The target is peptidyl-prolyl cis-trans isomerase, from bacteria.

Target sequence: MAEITTESGLIYEDVTPGTGDEAKAGQRVSVHYTGWLTDGTKFDSSKDRNDPFAFPLGAGHVIKGWDEGVQGMKTGGVRKLTIPPHLGYGARGAGGVIPPNATLVFEVELLQVS

Starting nanobody, numbered sequentially along the chain: QWQLVESGGGLVQAGGSLRLSCTASGRTISKDHMGWYRQTAGNEREWVAFISYDGRTNYADSVKGRFTISRDNAKNTVYLQMNSLKPEDTAVYYCARLDHPPYSEGELLYWGQGTPVTVSS

Folding the sequences together gives this model.
Amino acid sequence: MAEITTESGLIYEDVTPGTGDEAKAGQRVSVHYTGWLTDGTKFDSSKDRNDPFAFPLGAGHVIKGWDEGVQGMKTGGVRKLTIPPHLGYGARGAGGVIPPNATLVFEVELLQVS
Amino acid sequence: QWQLVESGGGLVQAGGSLRLSCTASGRTISKDHMGWYRQTAGNEREWVAFISYDGRTNYADSVKGRFTISRDNAKNTVYLQMNSLKPEDTAVYYCARLDHPPYSEGELLYWGQGTPVTVSS
Repeated sequence: MAEITTESGLIYEDVTPGTGDEAKAGQRVSVHYTGWLTDGTKFDSSKDRNDPFAFPLGAGHVIKGWDEGVQGMKTGGVRKLTIPPHLGYGARGAGGVIPPNATLVFEVELLQVS
Repeated sequence: QWQLVESGGGLVQAGGSLRLSCTASGRTISKDHMGWYRQTAGNEREWVAFISYDGRTNYADSVKGRFTISRDNAKNTVYLQMNSLKPEDTAVYYCARLDHPPYSEGELLYWGQGTPVTVSS
């Protein structure tokens, strides 16, 4: 699958295309994810907690790169997101978890759309 | 509803030590990232220390080597050991649950009530 760079600067690549329901803004989605910094440091994974992550898509509950990047995924799919700082946590970062001006890499598996 | 309650603040002379505690009620925090922040009058809260759910730690440069964050999941409690205290450490100290990325910044932090620390010279 080829990488796509959107107008916002989000980079995504479908590692595994999904075959089920498509995720659209306004829906509730459930995912597994793993996140890394660009140096390879893993900062979190829902799989390590055995706890799928659910959120309302497009509602600003997640960083902008997720609200944009999860849209269009289909259930069963795996998408890699490369999120520049302005779509993530910006110059402030996040409390020692995410440093200032960090580019974030996520792998997101879409489990359910409802 | 759940809450974080800080304790252990007070008045201490420069060079002294304090141990802050933060206990959660209504939620088990063993799977949460936790942190300490502090705030002086007229300023935004600043990050001090972080501990992940699996025990990794990180510190602001201003406190490295002097402060230690730790957790006791059996007691549902996070600690901040503050050694070699300086007058510039005077602040209200807040315990926080850091939700995990990818939560937006506004959803990321859940705060305690704060415990004041005064370091006299």

All structures and binding outcomes here are computed predictions, not measurements.

Q: Is P102Y, in the binder's CDR3 loop, good or bad for predicted binding?

A: Neither, so the starting design remains the current lead. Pro102 nestles among the target's Tyr33, Phe53, Val62, Ile63, Trp66 and Phe106, with a backbone hydrogen bond to Ile63. With tyrosine the pose shifts, leaving the residue against target Phe53 and its backbone bonded to target Tyr89. The larger ring seems to be accommodated by rearrangement, with no net benefit.

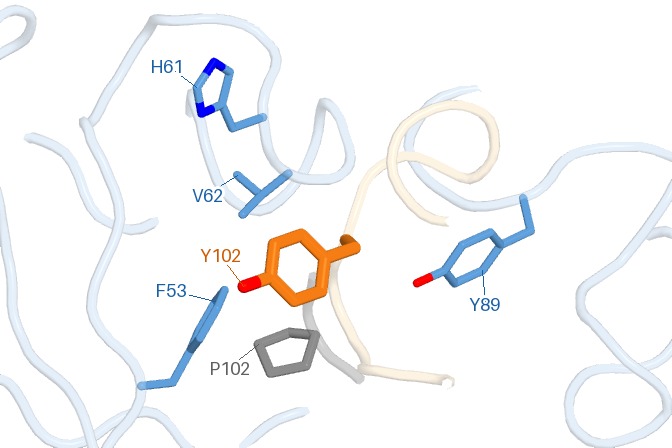
P102Y near target Phe53, His61, Val62 and Tyr89, with the old binder laid onto the new pose (old side chain gray, new one orange, target residues blue). Each close-up shows one of several predicted models, with close polar atoms joined by dashes; the text counts only contacts that most of the models share.

Q: Does N58Y, in CDR2, sacrifice predicted binding strength?

A: Yes, it ranks below the current lead. Asn58 hydrogen-bonds to the backbone of target Gly96, in a loop. A small amide may suit that spot better than a bulky ring, but the variant cannot be placed reliably on the target, so this explanation is tentative.

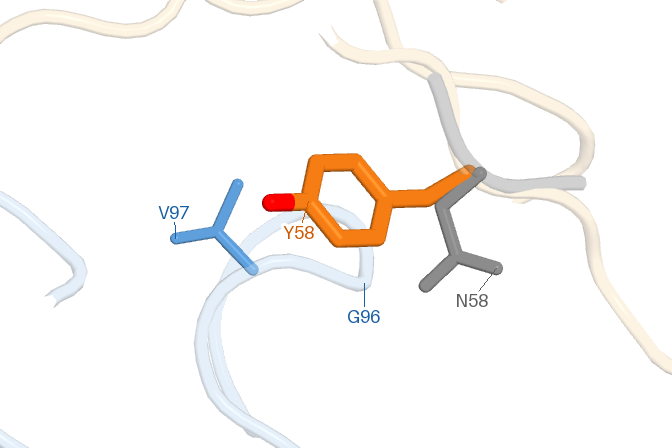
N58Y beside target Gly96 and Val97.

Q: Which way does the predicted affinity move with H100R, in CDR3?

A: Sharply upward, and this variant becomes the current lead. His100 touches target Asp44 and hydrogen-bonds to target Arg49. Arginine reaches target Asp51, forming a salt bridge and a hydrogen bond to its backbone, and lies against target Phe53 and Arg49. The binder's Lys31 backbone also gains a hydrogen bond to Arg49, while its His33 bonds to Asp44 and Arg49. These gains appear to outweigh the repulsion between neighboring arginines.

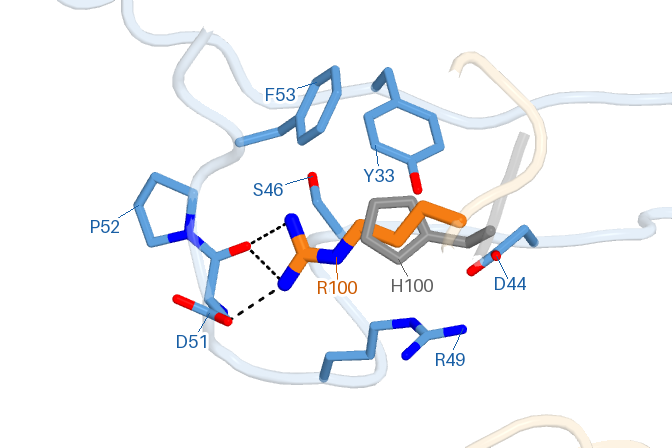
H100R among target Asp44, Arg49, Asp51 and Phe53.

Q: Is R100N expected to increase affinity for the target?

A: No, a large decrease is expected. Asparagine touches only target Asp44, and the new hydrogen bonds from binder Lys31 and His33 disappear. It is probably too short to reach target Asp51, and it has no charge for a salt bridge.

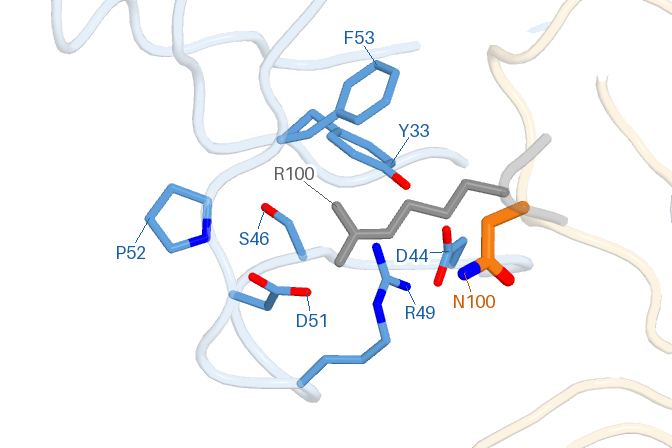
R100N with target Asp44, Arg49 and Asp51.

Q: Is R100S likely to reinforce the interaction?

A: No, it is predicted to undermine it badly. Serine hydrogen-bonds to target Asp44, but as in the previous round, the salt bridge and the supporting bonds from binder Lys31 and His33 are lost. A nearby polar contact seems a poor substitute for arginine's reach.

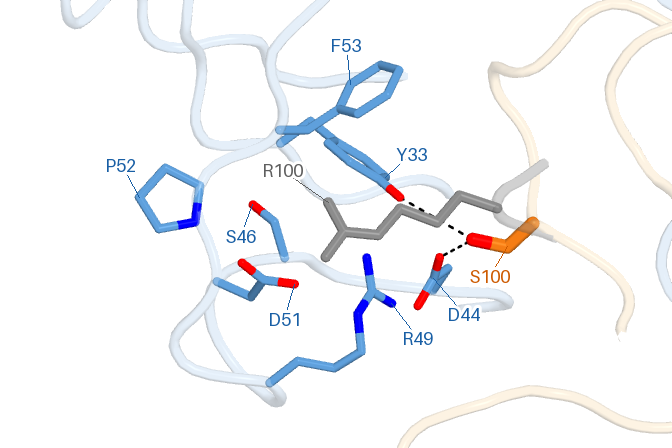
R100S with target Asp44, Arg49 and Asp51.

Q: Is P101W, in CDR3, good or bad for modelled binding?

A: Bad. In the current lead, Pro101 rests against target Phe43 and Asp44. Tryptophan keeps those neighbors and spreads across target Tyr89, Ala94, Val97 and Ile98, yet the binder's His33, Phe50 and Tyr53 each give up some contact. Making room for the big ring may cost more elsewhere than it earns locally.

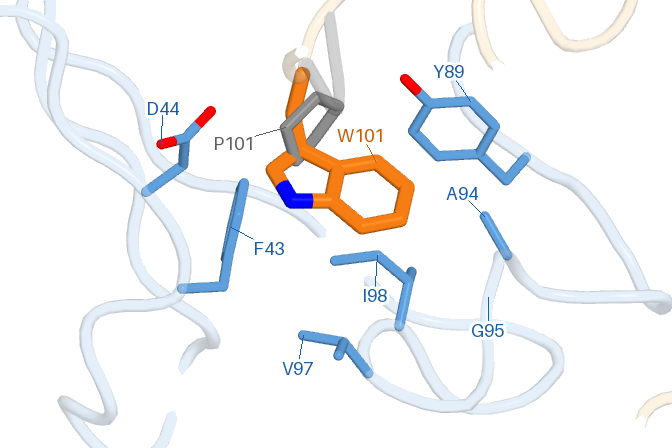
P101W among target Phe43, Asp44, Tyr89, Val97 and Ile98.

Q: Does P101K sacrifice computed binding strength?

A: Yes, a great deal. Lysine leaves proline's place by target Phe43 and Asp44, touching target Phe53 and bringing its positive charge near target Arg49. Binder Lys31 and His33 lose their hydrogen bonds. Repulsion may contribute, and both edits at this position suggest that proline's compact, rigid ring matters.

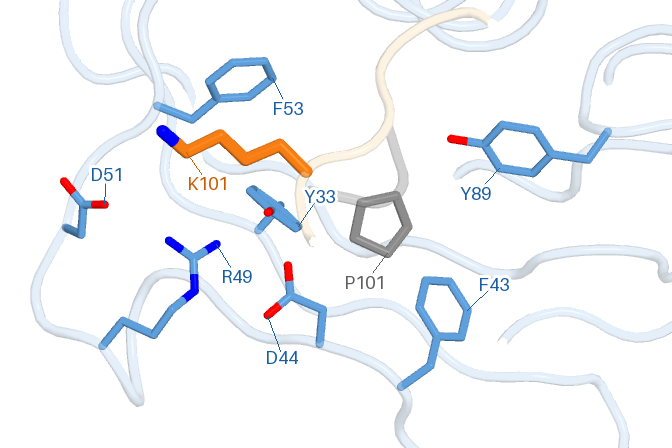
P101K near target Phe43, Asp44, Arg49 and Phe53.

Q: In which direction does Y53K, in CDR2, move the predicted affinity?

A: Downward. The binder's Tyr53 lies against target Asp44, Asp48 and Arg49, hydrogen-bonding to Asp48 and the backbone of target Ser45. Lysine finds no lasting contact despite the nearby acids, and the bonds from binder Lys31 and His33 go too. Positive charge alone apparently cannot replace the ring and its hydroxyl.

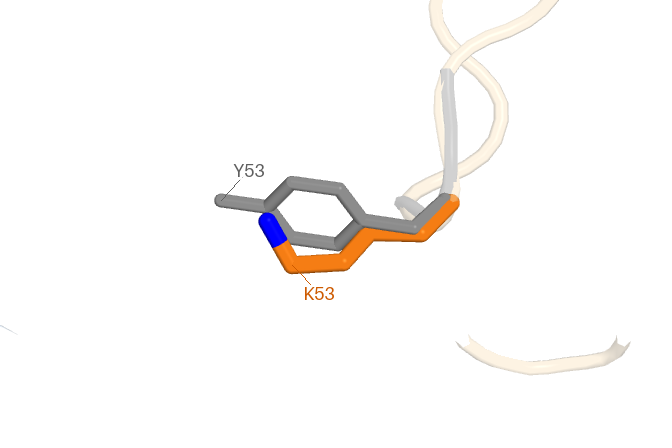
Y53K, with the old binder laid onto the new pose and no target residue close enough to draw.

Q: Should we expect higher affinity from L108K, in CDR3?

A: No, a decrease is expected. Leu108 touches target Ala94, whereas lysine makes no consistent contact with the target. A charged side chain is plausibly a poorer neighbor for this small, nonpolar loop residue.

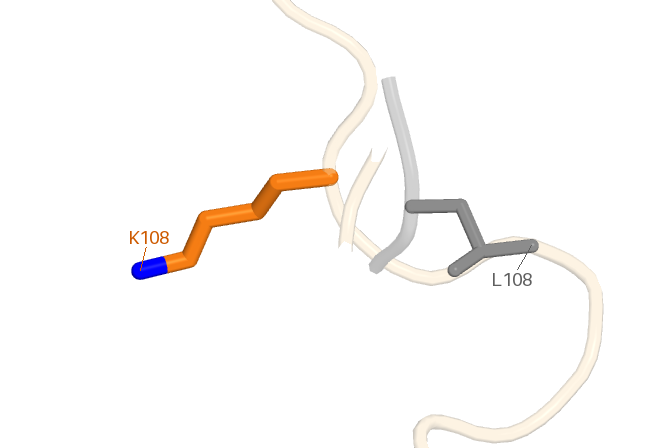
L108K, with the old binder overlaid on the new pose and no target residue near enough to show.

Q: Is the interaction likely to be reinforced by Y53F?

A: No, the prediction is a weaker one. Without its hydroxyl, the binder's ring touches only target Arg49 and loses the hydrogen bonds to target Ser45 and Asp48. Binder His33 and Arg56 also lose bonds to target Asp44 and Lys42, respectively. The hydroxyl probably anchors the ring on this polar patch.

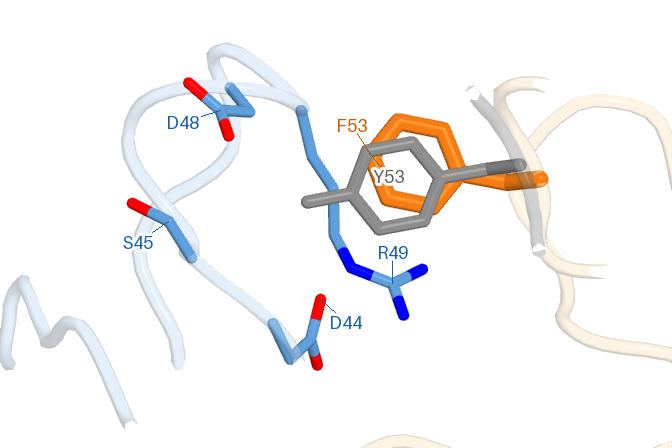
Y53F beside target Asp44, Ser45, Asp48 and Arg49.

Q: Good or bad for predicted binding: R100M?

A: Very bad. Methionine settles against target Asp44 and Val97, giving up arginine's contacts with target Arg49, Asp51 and Phe53. Binder Lys31 and His33 no longer bond to Arg49. Length and flexibility seem insufficient without arginine's charged tip.

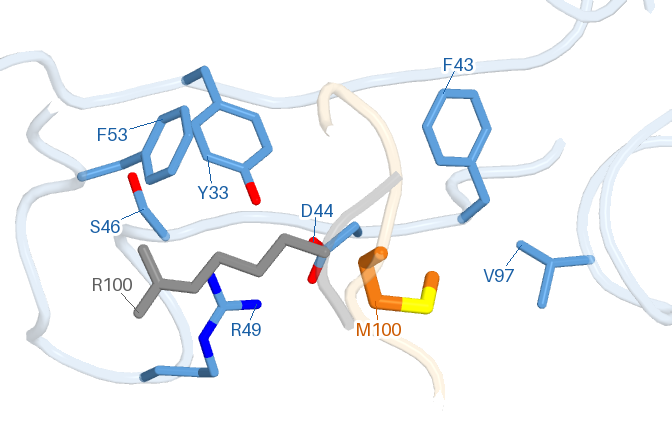
R100M among target Asp44, Arg49, Phe53 and Val97.

Q: Does Y103R, in CDR3, sacrifice binding strength?

A: No, predicted strength improves, and Y103R joins H100R in the current lead. Like tyrosine, arginine leans on target Phe53 and hydrogen-bonds through its backbone to target Tyr89. The unchanged contacts do not explain the gain.

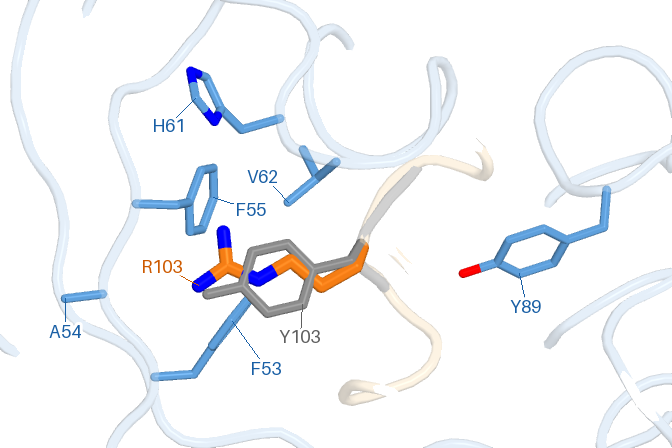
Y103R near target Phe53, His61 and Tyr89.

Q: Where does the modelled affinity go with S104H, in CDR3?

A: It stays about level, and the current lead keeps serine. Both residues touch target Val62 and bond backbone to backbone with target His61. Histidine drops serine's hydrogen bond to the backbone of target Gly60 but rests against His61, which looks like an even trade.

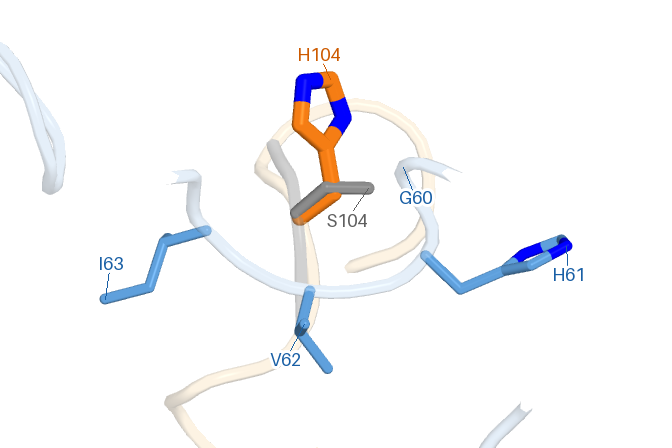
S104H beside target Gly60, His61 and Val62.

Q: Is R100E expected to raise the binder's affinity?

A: No, a steep fall is expected. Glutamate keeps arginine's contacts with target Tyr33, Arg49 and Phe53, and even forms a salt bridge with Arg49. However, it puts negative charge beside target Asp51, and binder Lys31 and Tyr53 lose hydrogen bonds. Pairing with Asp51 appears to matter more here than pairing with Arg49.

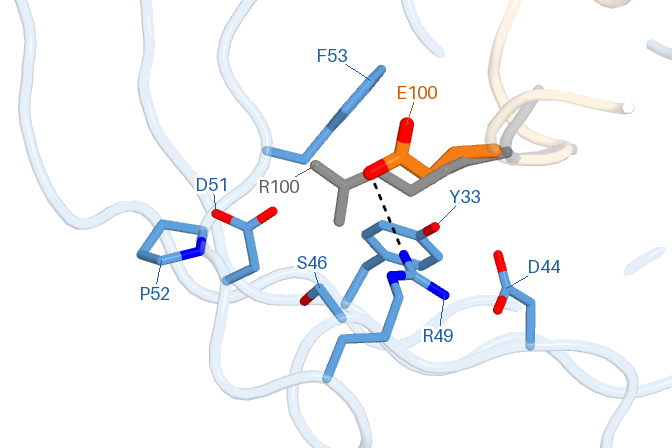
R100E among target Tyr33, Arg49, Asp51 and Phe53.

Q: Is E107K, in CDR3, likely to strengthen the interaction?

A: No, it is predicted to leave it much as it is, so the edit is not kept. Glu107 touches and hydrogen-bonds to target His61, while lysine only touches it. That suggests neither the bond nor the sign of the charge counts for much here.

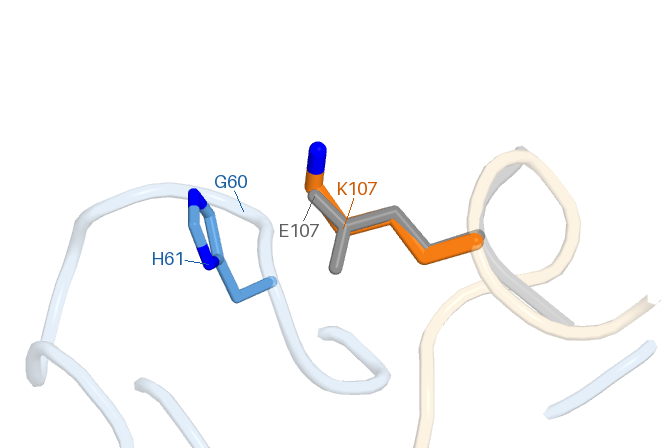
E107K beside target Gly60 and His61.

Q: Is L109Y, in CDR3, good or bad for computed binding?

A: Good, and the edit is carried into the current lead. Leu109 has no stable contact with the target, whereas tyrosine hydrogen-bonds to the backbone of target Gly95. Glycine leaves its backbone accessible, and this new bond probably outweighs the accompanying loss of contact between binder Leu108 and target Ala94.

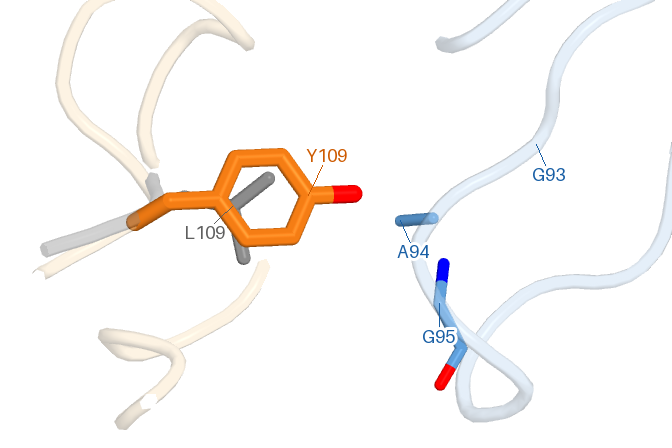
L109Y beside target Gly93, Ala94 and Gly95.

The best design across these rounds combines H100R, Y103R and L109Y. It has a confidently modelled interface and ranks far above the start in predicted binding.

Final sequence: QWQLVESGGGLVQAGGSLRLSCTASGRTISKDHMGWYRQTAGNEREWVAFISYDGRTNYADSVKGRFTISRDNAKNTVYLQMNSLKPEDTAVYYCARLDRPPRSEGELYYWGQGTPVTVSS

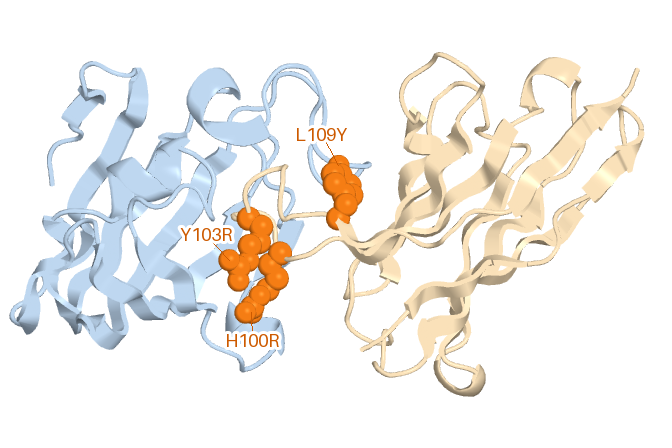
The whole final complex, with the target pale blue, the binder pale orange and the side chains changed by H100R, Y103R and L109Y as orange spheres.

Against this target, the predictions favor arginine at binder position 100 above all, apparently for the reach and charge to pair with target Asp51. They also favor a compact proline at 101, a tyrosine at 53 whose hydroxyl meets target Asp48, and arginine over tyrosine at 103. Along the target's Gly95 and Gly96 loop, they favor hydrogen bonds to the backbone, supplied by binder Tyr109 and Asn58. The binder's Pro102 sits in the aromatic pocket, though tyrosine ranks similarly in a shifted pose. Binder Trp47 and Phe50 contact the glycine loop, and binder Glu44 and Glu105 pair with target Arg92, but no round tests these residues.

Binder positions 104 and 107 tolerate the edits tried. The predictions argue against neutral or acidic replacements at 100, tryptophan or lysine at 101, losing the hydroxyl at 53, tyrosine at 58 and lysine at 108.